# Substitutions in a minibinder against a Clostridium homeodomain-like protein

The site on this homeodomain-like domain-containing protein from Clostridium mixes aliphatic side chains with lysine, arginine and glutamate on a largely helical surface. A binder has to cover the nonpolar patches without stranding the charges between them. The starting design was a 67-residue minibinder with two helices joined by an acidic loop.

Target sequence: MYKFEREKEKYKQEEIHFIYEVGSMVATKKKVEEICEECSISRRTYFYWKKRFKAEIKEVKRDEILEIKDSVISNIHEYVNSSNSKQREKGTDMFIKLYGSEGFKEELTDNTAKEELDVEAILRELGL

Starting binder: SEEEEEEEEEEEAAAAEAAAMLRKLRAQRRRLENALAAVEDDEDDEEDVRILRPLLRIVRALIRRLQ

In silico complex, binder last:
């Protein structure tokens, strides 16, 4: 468990900004030069701080990834809980695959989907 | 007929909801693809890849079914 969020007062504001900017870029394609410009630092300082704050950056990166996971789960729940009949039918199929028995998946893959994923097994692997 | 108008409105609402969901899933696919590409450049991120790849597979499957 990383302690950056609990001990932010130990860091300067420009360091906090850098840690968040670098850690949160996991979902964006910002270049080193863009981050240097935004943080008003040289490339030399960028690489020094990246090494210095590696643990803090990893904590922020992990939090961003978990936020992406929660967003995907939220979209699945929205799909399953749709009020229209056609979308509810599709959402029910996805819900069964994600949370239901593995035996159901083989009937779905026989003729139309070559590489139907075992979503239930994947979610269990992730601890969902 | 009043019944035909209600069915038509329900079909239009269903199509709109499906289109909105598809847009959300496609945006999420792009976000996951970007995240996975950024993570794969770092040797210490095996656990992050283990989280992101299954999520991307799920989102891709949802998009395929909804299209």
């Amino acid at each position: 468990m990383y302690k950056f969020e609990r001990e932010k007062e130990k860091y300067k504001q420009e360091e906090i900004h850098f840690i968040y900017e670098v850690g949160s870029m996991v979902a964006t394609k910002k270049k080193v030069e863009e981050i240097c410009e935004e943080c008003s630092i040289s490339r030399r300082t960028y690489f020094y701080w990246k090494k210095r704050f590696k643990a803090e950056i990893k904590e922020v990166k992990r939090d961003e990834i978990l936020e992406i996971k929660d967003s995907v789960i939220s979209n699945i729940h929205e799909y399953v809980n749709s009020s229209n009949s056609k979308q509810r039918e599709k959402g029910t199929d996805m819900f069964i695959k994600l949370y239901g028995s593995e035996g159901f998946k083989e009937e779905l893959t026989d003729n139309t989907a070559k590489e139907e994923l075992d979503v239930e097994a994947i979610l269990r692997e992730l601890g969902l | 007929s009043e019944e035909e108008e209600e069915e038509e409105e329900e079909e239009e609402a269903a199509a709109a909801e499906a289109a909105a969901m598809l847009r959300k899933l496609r945006a999420q696919r792009r976000r996951l693809e970007n995240a996975l590409a950024a993570v794969e450049d770092d040797e210490d991120d095996e656990e992050d890849v283990r989280i992101l790849r299954p999520l991307l597979r799920i989102v891709r499957a949802l998009i395929r079914r909804l299209q």

All structures and outcomes here were computed, with each effect judged by comparing predicted interfaces, and none was measured.

## A38I + D48N

This design was expected to be a much stronger binder than the start. In binder helix 1, Ala38 had only grazed target Met25, whereas isoleucine packed against both Met25 and Val26, plausibly burying more nonpolar surface. In helix 2, Asn48 kept the contact with target Ile65 but gave up the aspartate's salt bridge to Arg62. The pose also shifted, and neither substitution can be credited alone. Both were carried forward.

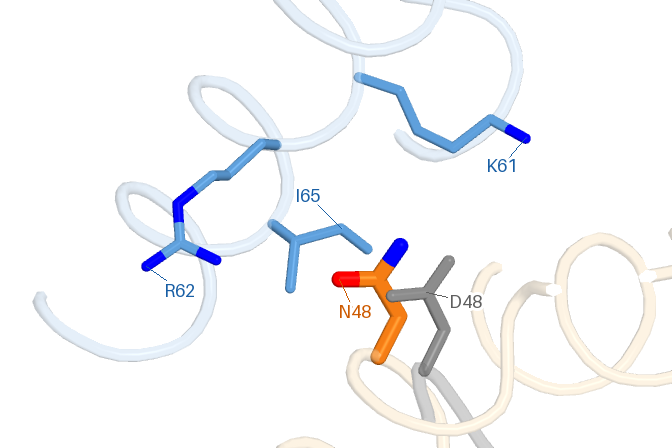
D48N is shown near target Lys61, Arg62 and Ile65, with the old side chain gray, the new one orange and target residues blue. These views use one predicted model apiece and draw its polar contacts as dashes; the text follows the consensus of the predictions, so the two can differ.

## R31E + R65W

The pair gave a weaker predicted binder than the best design so far and was dropped. Binder Glu31 still lay against target Ile68 but lacked the arginine's hydrogen bond to Ser71. Trp65, replacing a loosely engaged arginine in helix 2, packed on target Asp93, Met94 and Lys97 and made a backbone hydrogen bond with Lys90. These gains apparently did not offset the lost hydrogen bond and the altered pose.

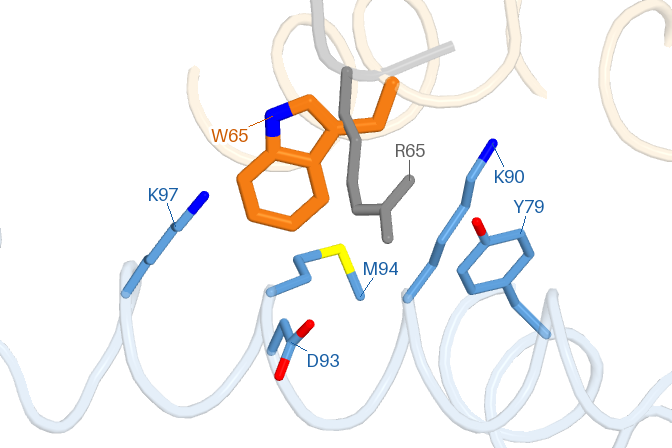
R65W is shown with target Tyr79, Lys90, Asp93, Met94 and Lys97.

## L55F + R64V

Weaker binding was expected here, so neither substitution was kept. Binder Leu55, in helix 2, had rested on target Lys69 and Val72, and phenylalanine also reached Ile73 and Tyr99. The binder moved, however, parting its Ile51 from target Lys69 and its Ile58 from target Ile76, perhaps to accommodate the ring. Binder position 64 had no lasting contact in either form.

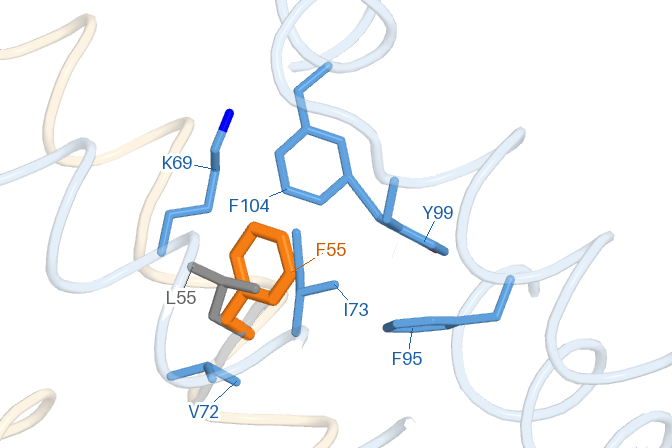
L55F is shown with target Lys69, Val72, Ile73, Phe95, Tyr99 and Phe104, with the old binder overlaid on the new pose.

## M21I + L55E

This design was also set aside as a weaker predicted binder. Binder Ile21, in helix 1, met target Tyr79 as methionine had. Glu55 stayed against target Lys69 and hydrogen-bonded to Tyr99, but lost Val72 as the pose changed. A carboxylate was probably a poor replacement for leucine beside that valine.

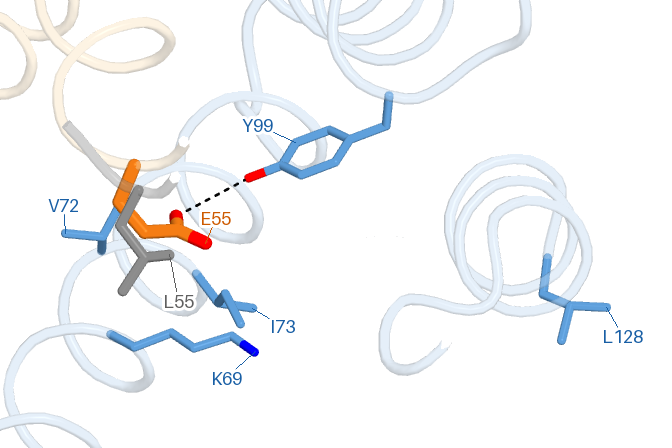
L55E is shown with target Lys69, Val72, Ile73, Tyr99 and Leu128.

## K24R + N48Q

These conservative substitutions were expected to weaken binding and were discarded. Binder Arg24 preserved the salt bridge to target Glu78, and Gln48 still touched target Ile65, so their own contacts do not explain the result. Elsewhere, a change of pose separated binder Arg31 from target Ile68 and binder Ile51 from target Lys69.

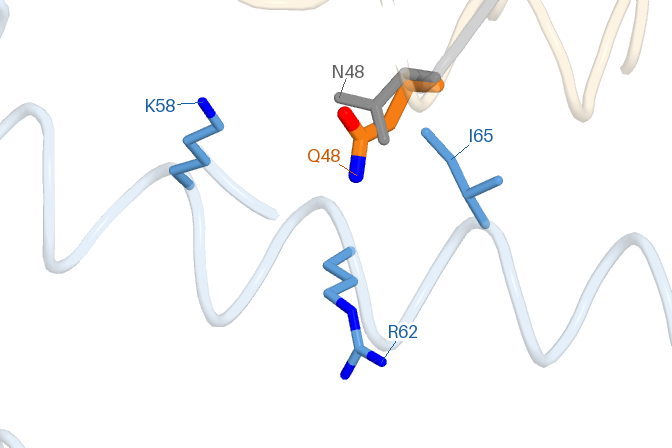
N48Q is shown with target Lys58, Arg62 and Ile65, with the old binder superimposed on the new pose.

## E47K + L62I

Predicted binding was essentially unchanged, and the best design so far stayed in place. Binder Glu47 had lacked a stable partner, and lysine only brushed target Leu108 and Asn111. Binder Ile62 retained the leucine's packing on target Ile76 and Tyr79 and added Leu128. The pose shifted, but either aliphatic shape seemed acceptable there.

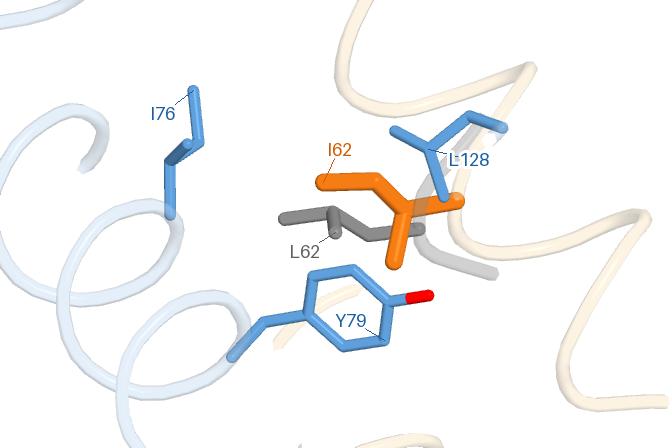
L62I is shown with target Ile76, Tyr79 and Leu128, with the old binder overlaid on the new pose.

## A35V + R64Q

The design was expected to bind more weakly and was not retained. Binder Val35 packed on target Val26 and Ile68, which alanine had only skimmed. One helical turn away, however, binder Ile38 lost target Met25, suggesting that the added bulk displaced helix 1. Binder Gln64, like the arginine, found no steady partner.

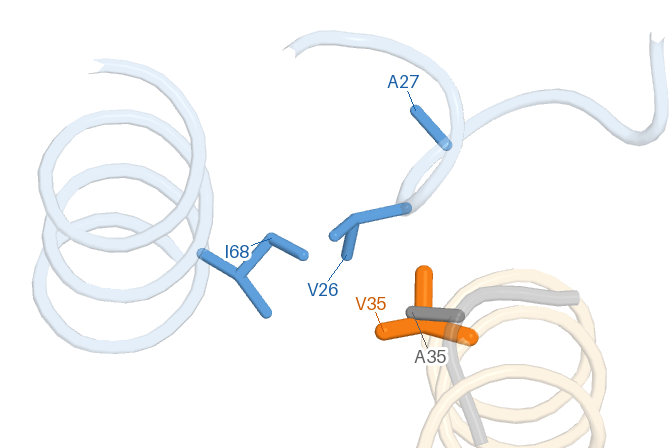
A35V is shown with target Val26, Ala27 and Ile68.

## K24H + L55F

A much weaker binder was expected from this pair, which was dropped. Binder His24, shorter than lysine and mostly neutral, lost the salt bridge to target Glu78 and hardly reached Asn75. Phe55 again added target Ile73, and again binder Ile58 came away from target Ile76. The missing salt bridge may explain why this design fared worse than L55F + R64V.

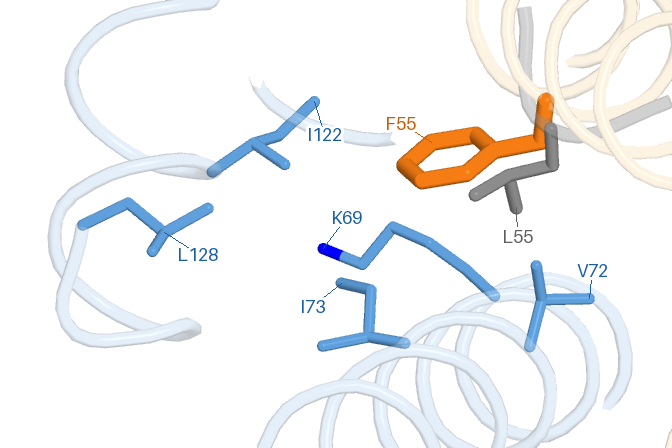
L55F is shown with target Lys69, Val72, Ile73, Ile122 and Leu128.

## D45Y + L66F

These substitutions made a weaker predicted binder and were left behind. In the binder's loop, Asp45 had formed a salt bridge with target Lys61, while tyrosine made no persistent contact. Near the end of helix 2, Phe66 lay on target Tyr79 just as leucine had. The lost charge pair was the likelier cost.

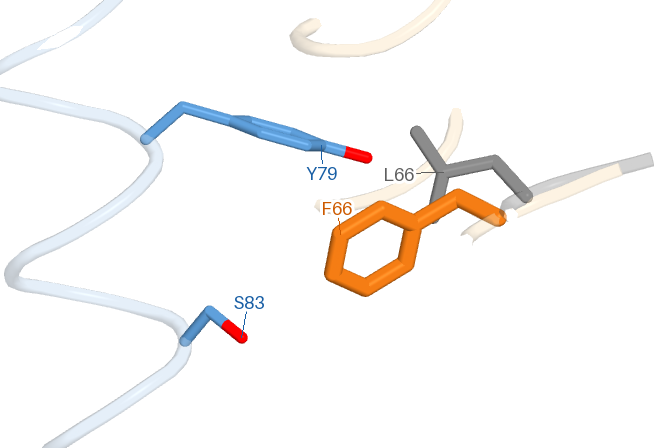
L66F is shown with target Tyr79 and Ser83.

## D42N + R57E

Binding was expected to stay about the same, and the pair was not adopted. Binder Asn42 gave up the loop aspartate's salt bridges to target Lys50 and Lys61. Binder Glu57 touched target Val119, where arginine had had no regular contact. In the shifted pose, binder Pro54 met target Leu117 and binder Arg65 met target Leu128, possibly compensating.

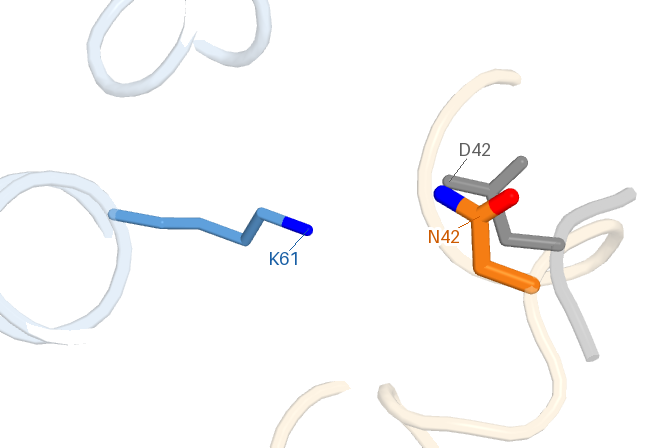
D42N is shown beside target Lys61, with the old binder superimposed on the new pose.

## D42T + N48M

This design was expected to be a weaker binder and went no further. Binder Thr42 also forfeited the salt bridges to target Lys50 and Lys61. Met48 extended beyond target Ile65 to Lys58, Lys61 and Arg62, and the pose moved. Since neutral Asn42 had been tolerated, lost charge alone is an incomplete explanation, and methionine may have suited these basic surroundings poorly.

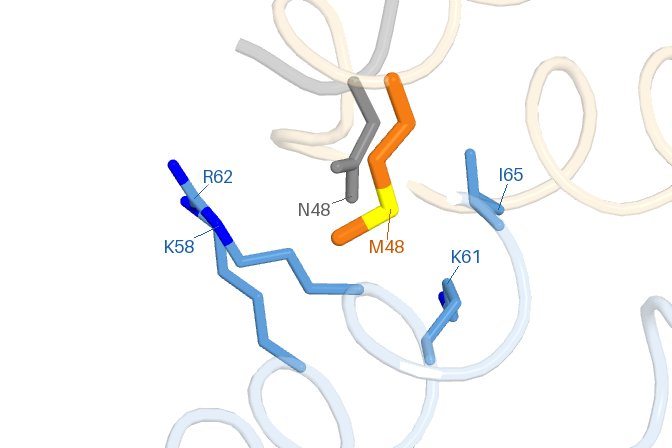
N48M is shown with target Lys58, Lys61, Arg62 and Ile65.

## N34H + A61M

Expected to be a stronger binder, this became the best design so far, and both substitutions were carried forward. Binder Asn34 had touched only target Lys29. Histidine kept that contact, packed on Val26 and hydrogen-bonded to the backbone of Met25, a combination suited to its flat, polar ring. In helix 2, Met61 reached target Glu115, where alanine had made no steady contact. Either or both could have helped.

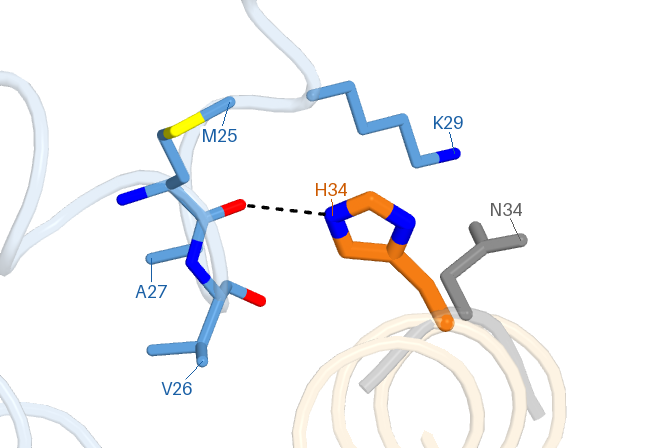
N34H is shown with target Met25, Val26, Ala27 and Lys29.

## A18R + L25F

The expected binding strength scarcely moved, so these were not kept. Binder position 18 stayed clear of the target. Binder Phe25 packed on target Asn75, Ile76 and Tyr79, where leucine had just grazed Asn75. Binder Ile58 meanwhile lost target Ile76, so the ring may simply have traded one contact for another.

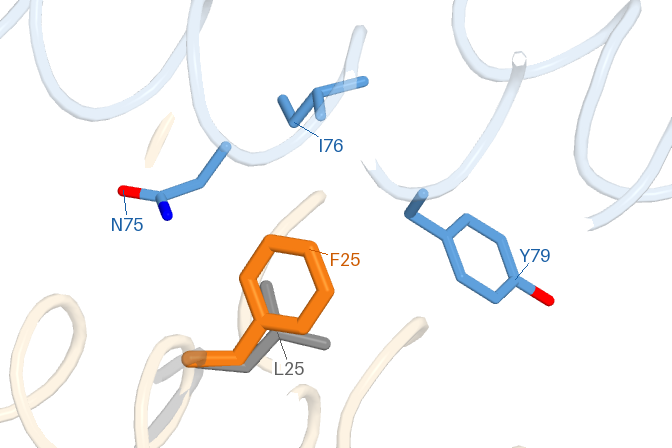
L25F is shown with target Asn75, Ile76 and Tyr79, with the old binder overlaid on the new pose.

## I38V + D42E

This design was a comparable predicted binder and did not displace the best design so far. Binder Val38 still covered target Met25 and Val26, suggesting that a smaller branched side chain sufficed. Binder Glu42 held the salt bridge to target Lys50 but not the one to Lys61.

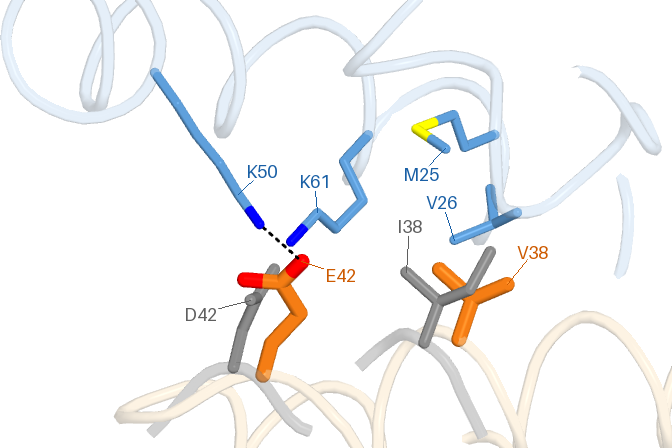
I38V and D42E are shown with target Met25, Val26, Lys50 and Lys61.

## L25F + I58K

Far weaker binding was expected, and the pair was discarded. Binder Ile58 had sat among target Ile76, Val119, Ile122 and Leu123. In a changed pose, lysine left that cluster for target Leu98 and a salt bridge with Glu102. Binder Phe25 contacted target Asn75, Ile76 and Met94. Because L25F had been tolerated alongside A18R, putting a charge at a hydrophobic position was the more probable cause.

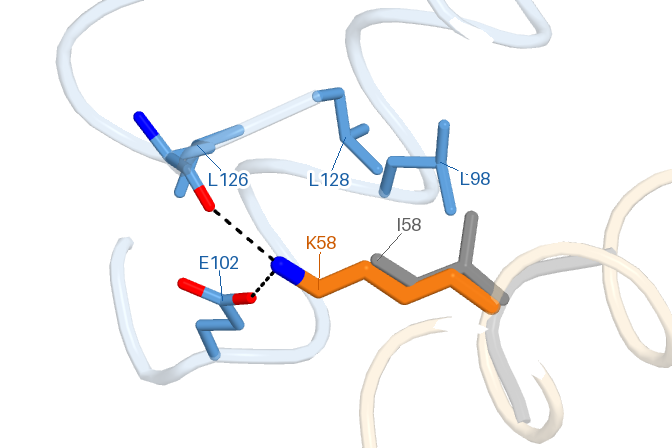
I58K is shown with target Leu98, Glu102, Leu126 and Leu128, with the old binder superimposed on the new pose.

## E17H + H34V

The outcome was a weaker predicted binder, so neither substitution was retained. Binder His17 hydrogen-bonded to target Ser82, which glutamate had hardly touched. Binder Val34 kept target Lys29 but lost both Val26 and the hydrogen bond to the Met25 backbone, which its side chain cannot form. This supported, without proving, a useful role for His34.

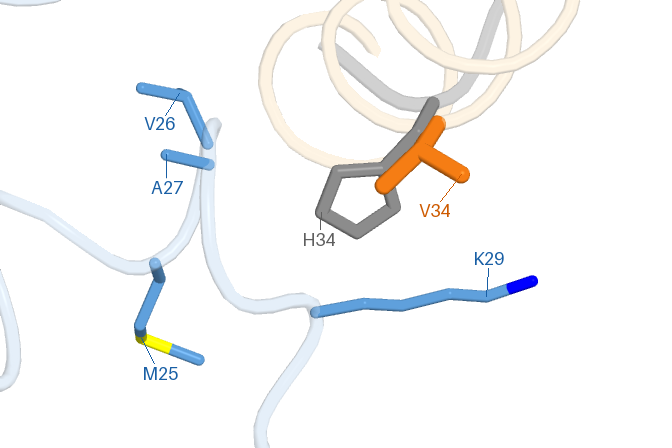
H34V is shown with target Met25, Val26, Ala27 and Lys29.

## E47Q + L52P

This design was expected to be a far weaker binder and was dropped. Binder Glu47 had by now paired with target Arg62, and Leu52 had rested on target Ile65. The variant could not be placed reliably, so its contacts are unknown. Proline lacks a backbone NH and may have disrupted helix 2, while glutamine removed a charge.

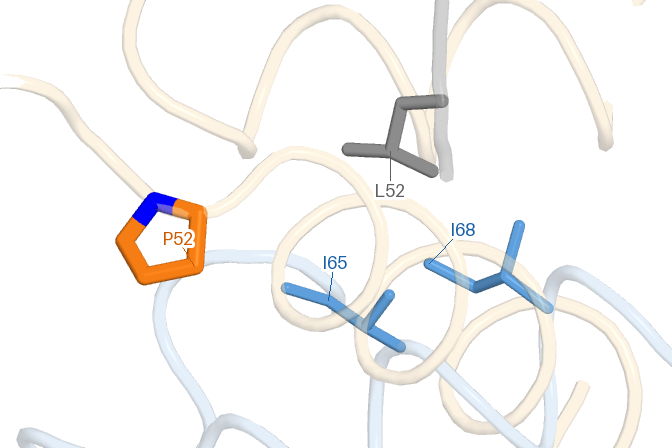
L52P is shown near target Ile65 and Ile68, with the variant overlaid on the earlier design's pose.

## A35F + I51Y

The two aromatic substitutions were expected to weaken binding greatly and were not kept. Binder Phe35 contacted target Lys61 and Ile65 instead of the alanine's partner, Val26. Binder Tyr51 kept target Lys69 and added Ile65. As the pose moved, binder His34 lost its hydrogen bond to target Met25, and binder Asp42 its salt bridge to target Lys61. The rings probably crowded the interface.

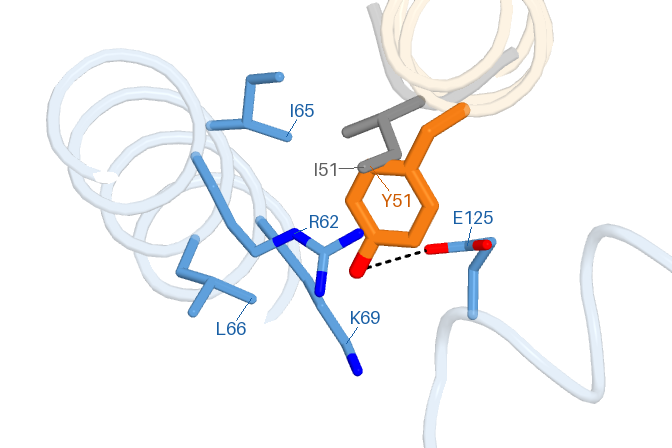
I51Y is shown with target Arg62, Ile65, Leu66, Lys69 and Glu125.

## The resulting design

The best design overall carried N34H + A38I + D48N + A61M. It had a confidently predicted interface and was expected to be a much stronger binder than the start.

Final binder: SEEEEEEEEEEEAAAAEAAAMLRKLRAQRRRLEHALAIVEDDEDDEENVRILRPLLRIVRMLIRRLQ

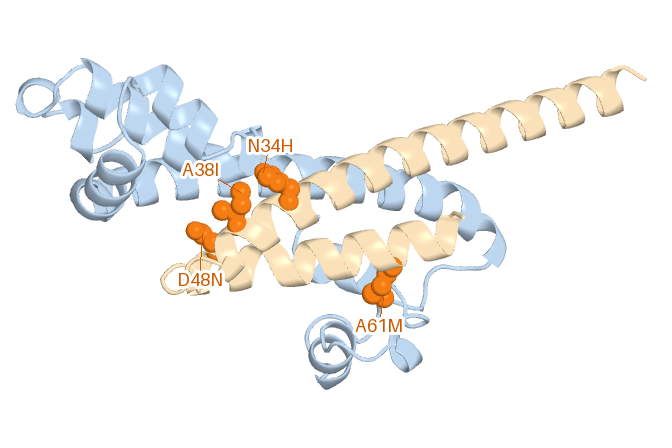
The whole final complex is shown with the target pale blue, the binder pale orange and the side chains that differ from the start as orange spheres.

## What the target wants from a binder

Although substitutions were always made in pairs, the predictions consistently favored moderately sized aliphatic side chains in the core. These were binder Leu55 against target Lys69 and Val72, Ile58 in the target's Ile76, Val119, Ile122 and Leu123 cluster, and leucine or isoleucine at binder position 62 against target Tyr79. Around target Met25 and Val26, they favored isoleucine or valine at binder position 38, histidine at 34 and a small alanine at 35.

Among polar contacts, the favored design paired binder Lys24 with target Glu78 and binder Arg31 with target Ser71. It kept a short, neutral Asn48 and an acidic loop facing target Lys50, Lys54 and Lys61, though binder Asp42 was sometimes replaceable.

The predictions disfavored charges at binder positions 55 and 58, added bulk at 35, 48, 51 and 55, and proline within helix 2. A side chain that touched more of the target often did so at the expense of established contacts nearby.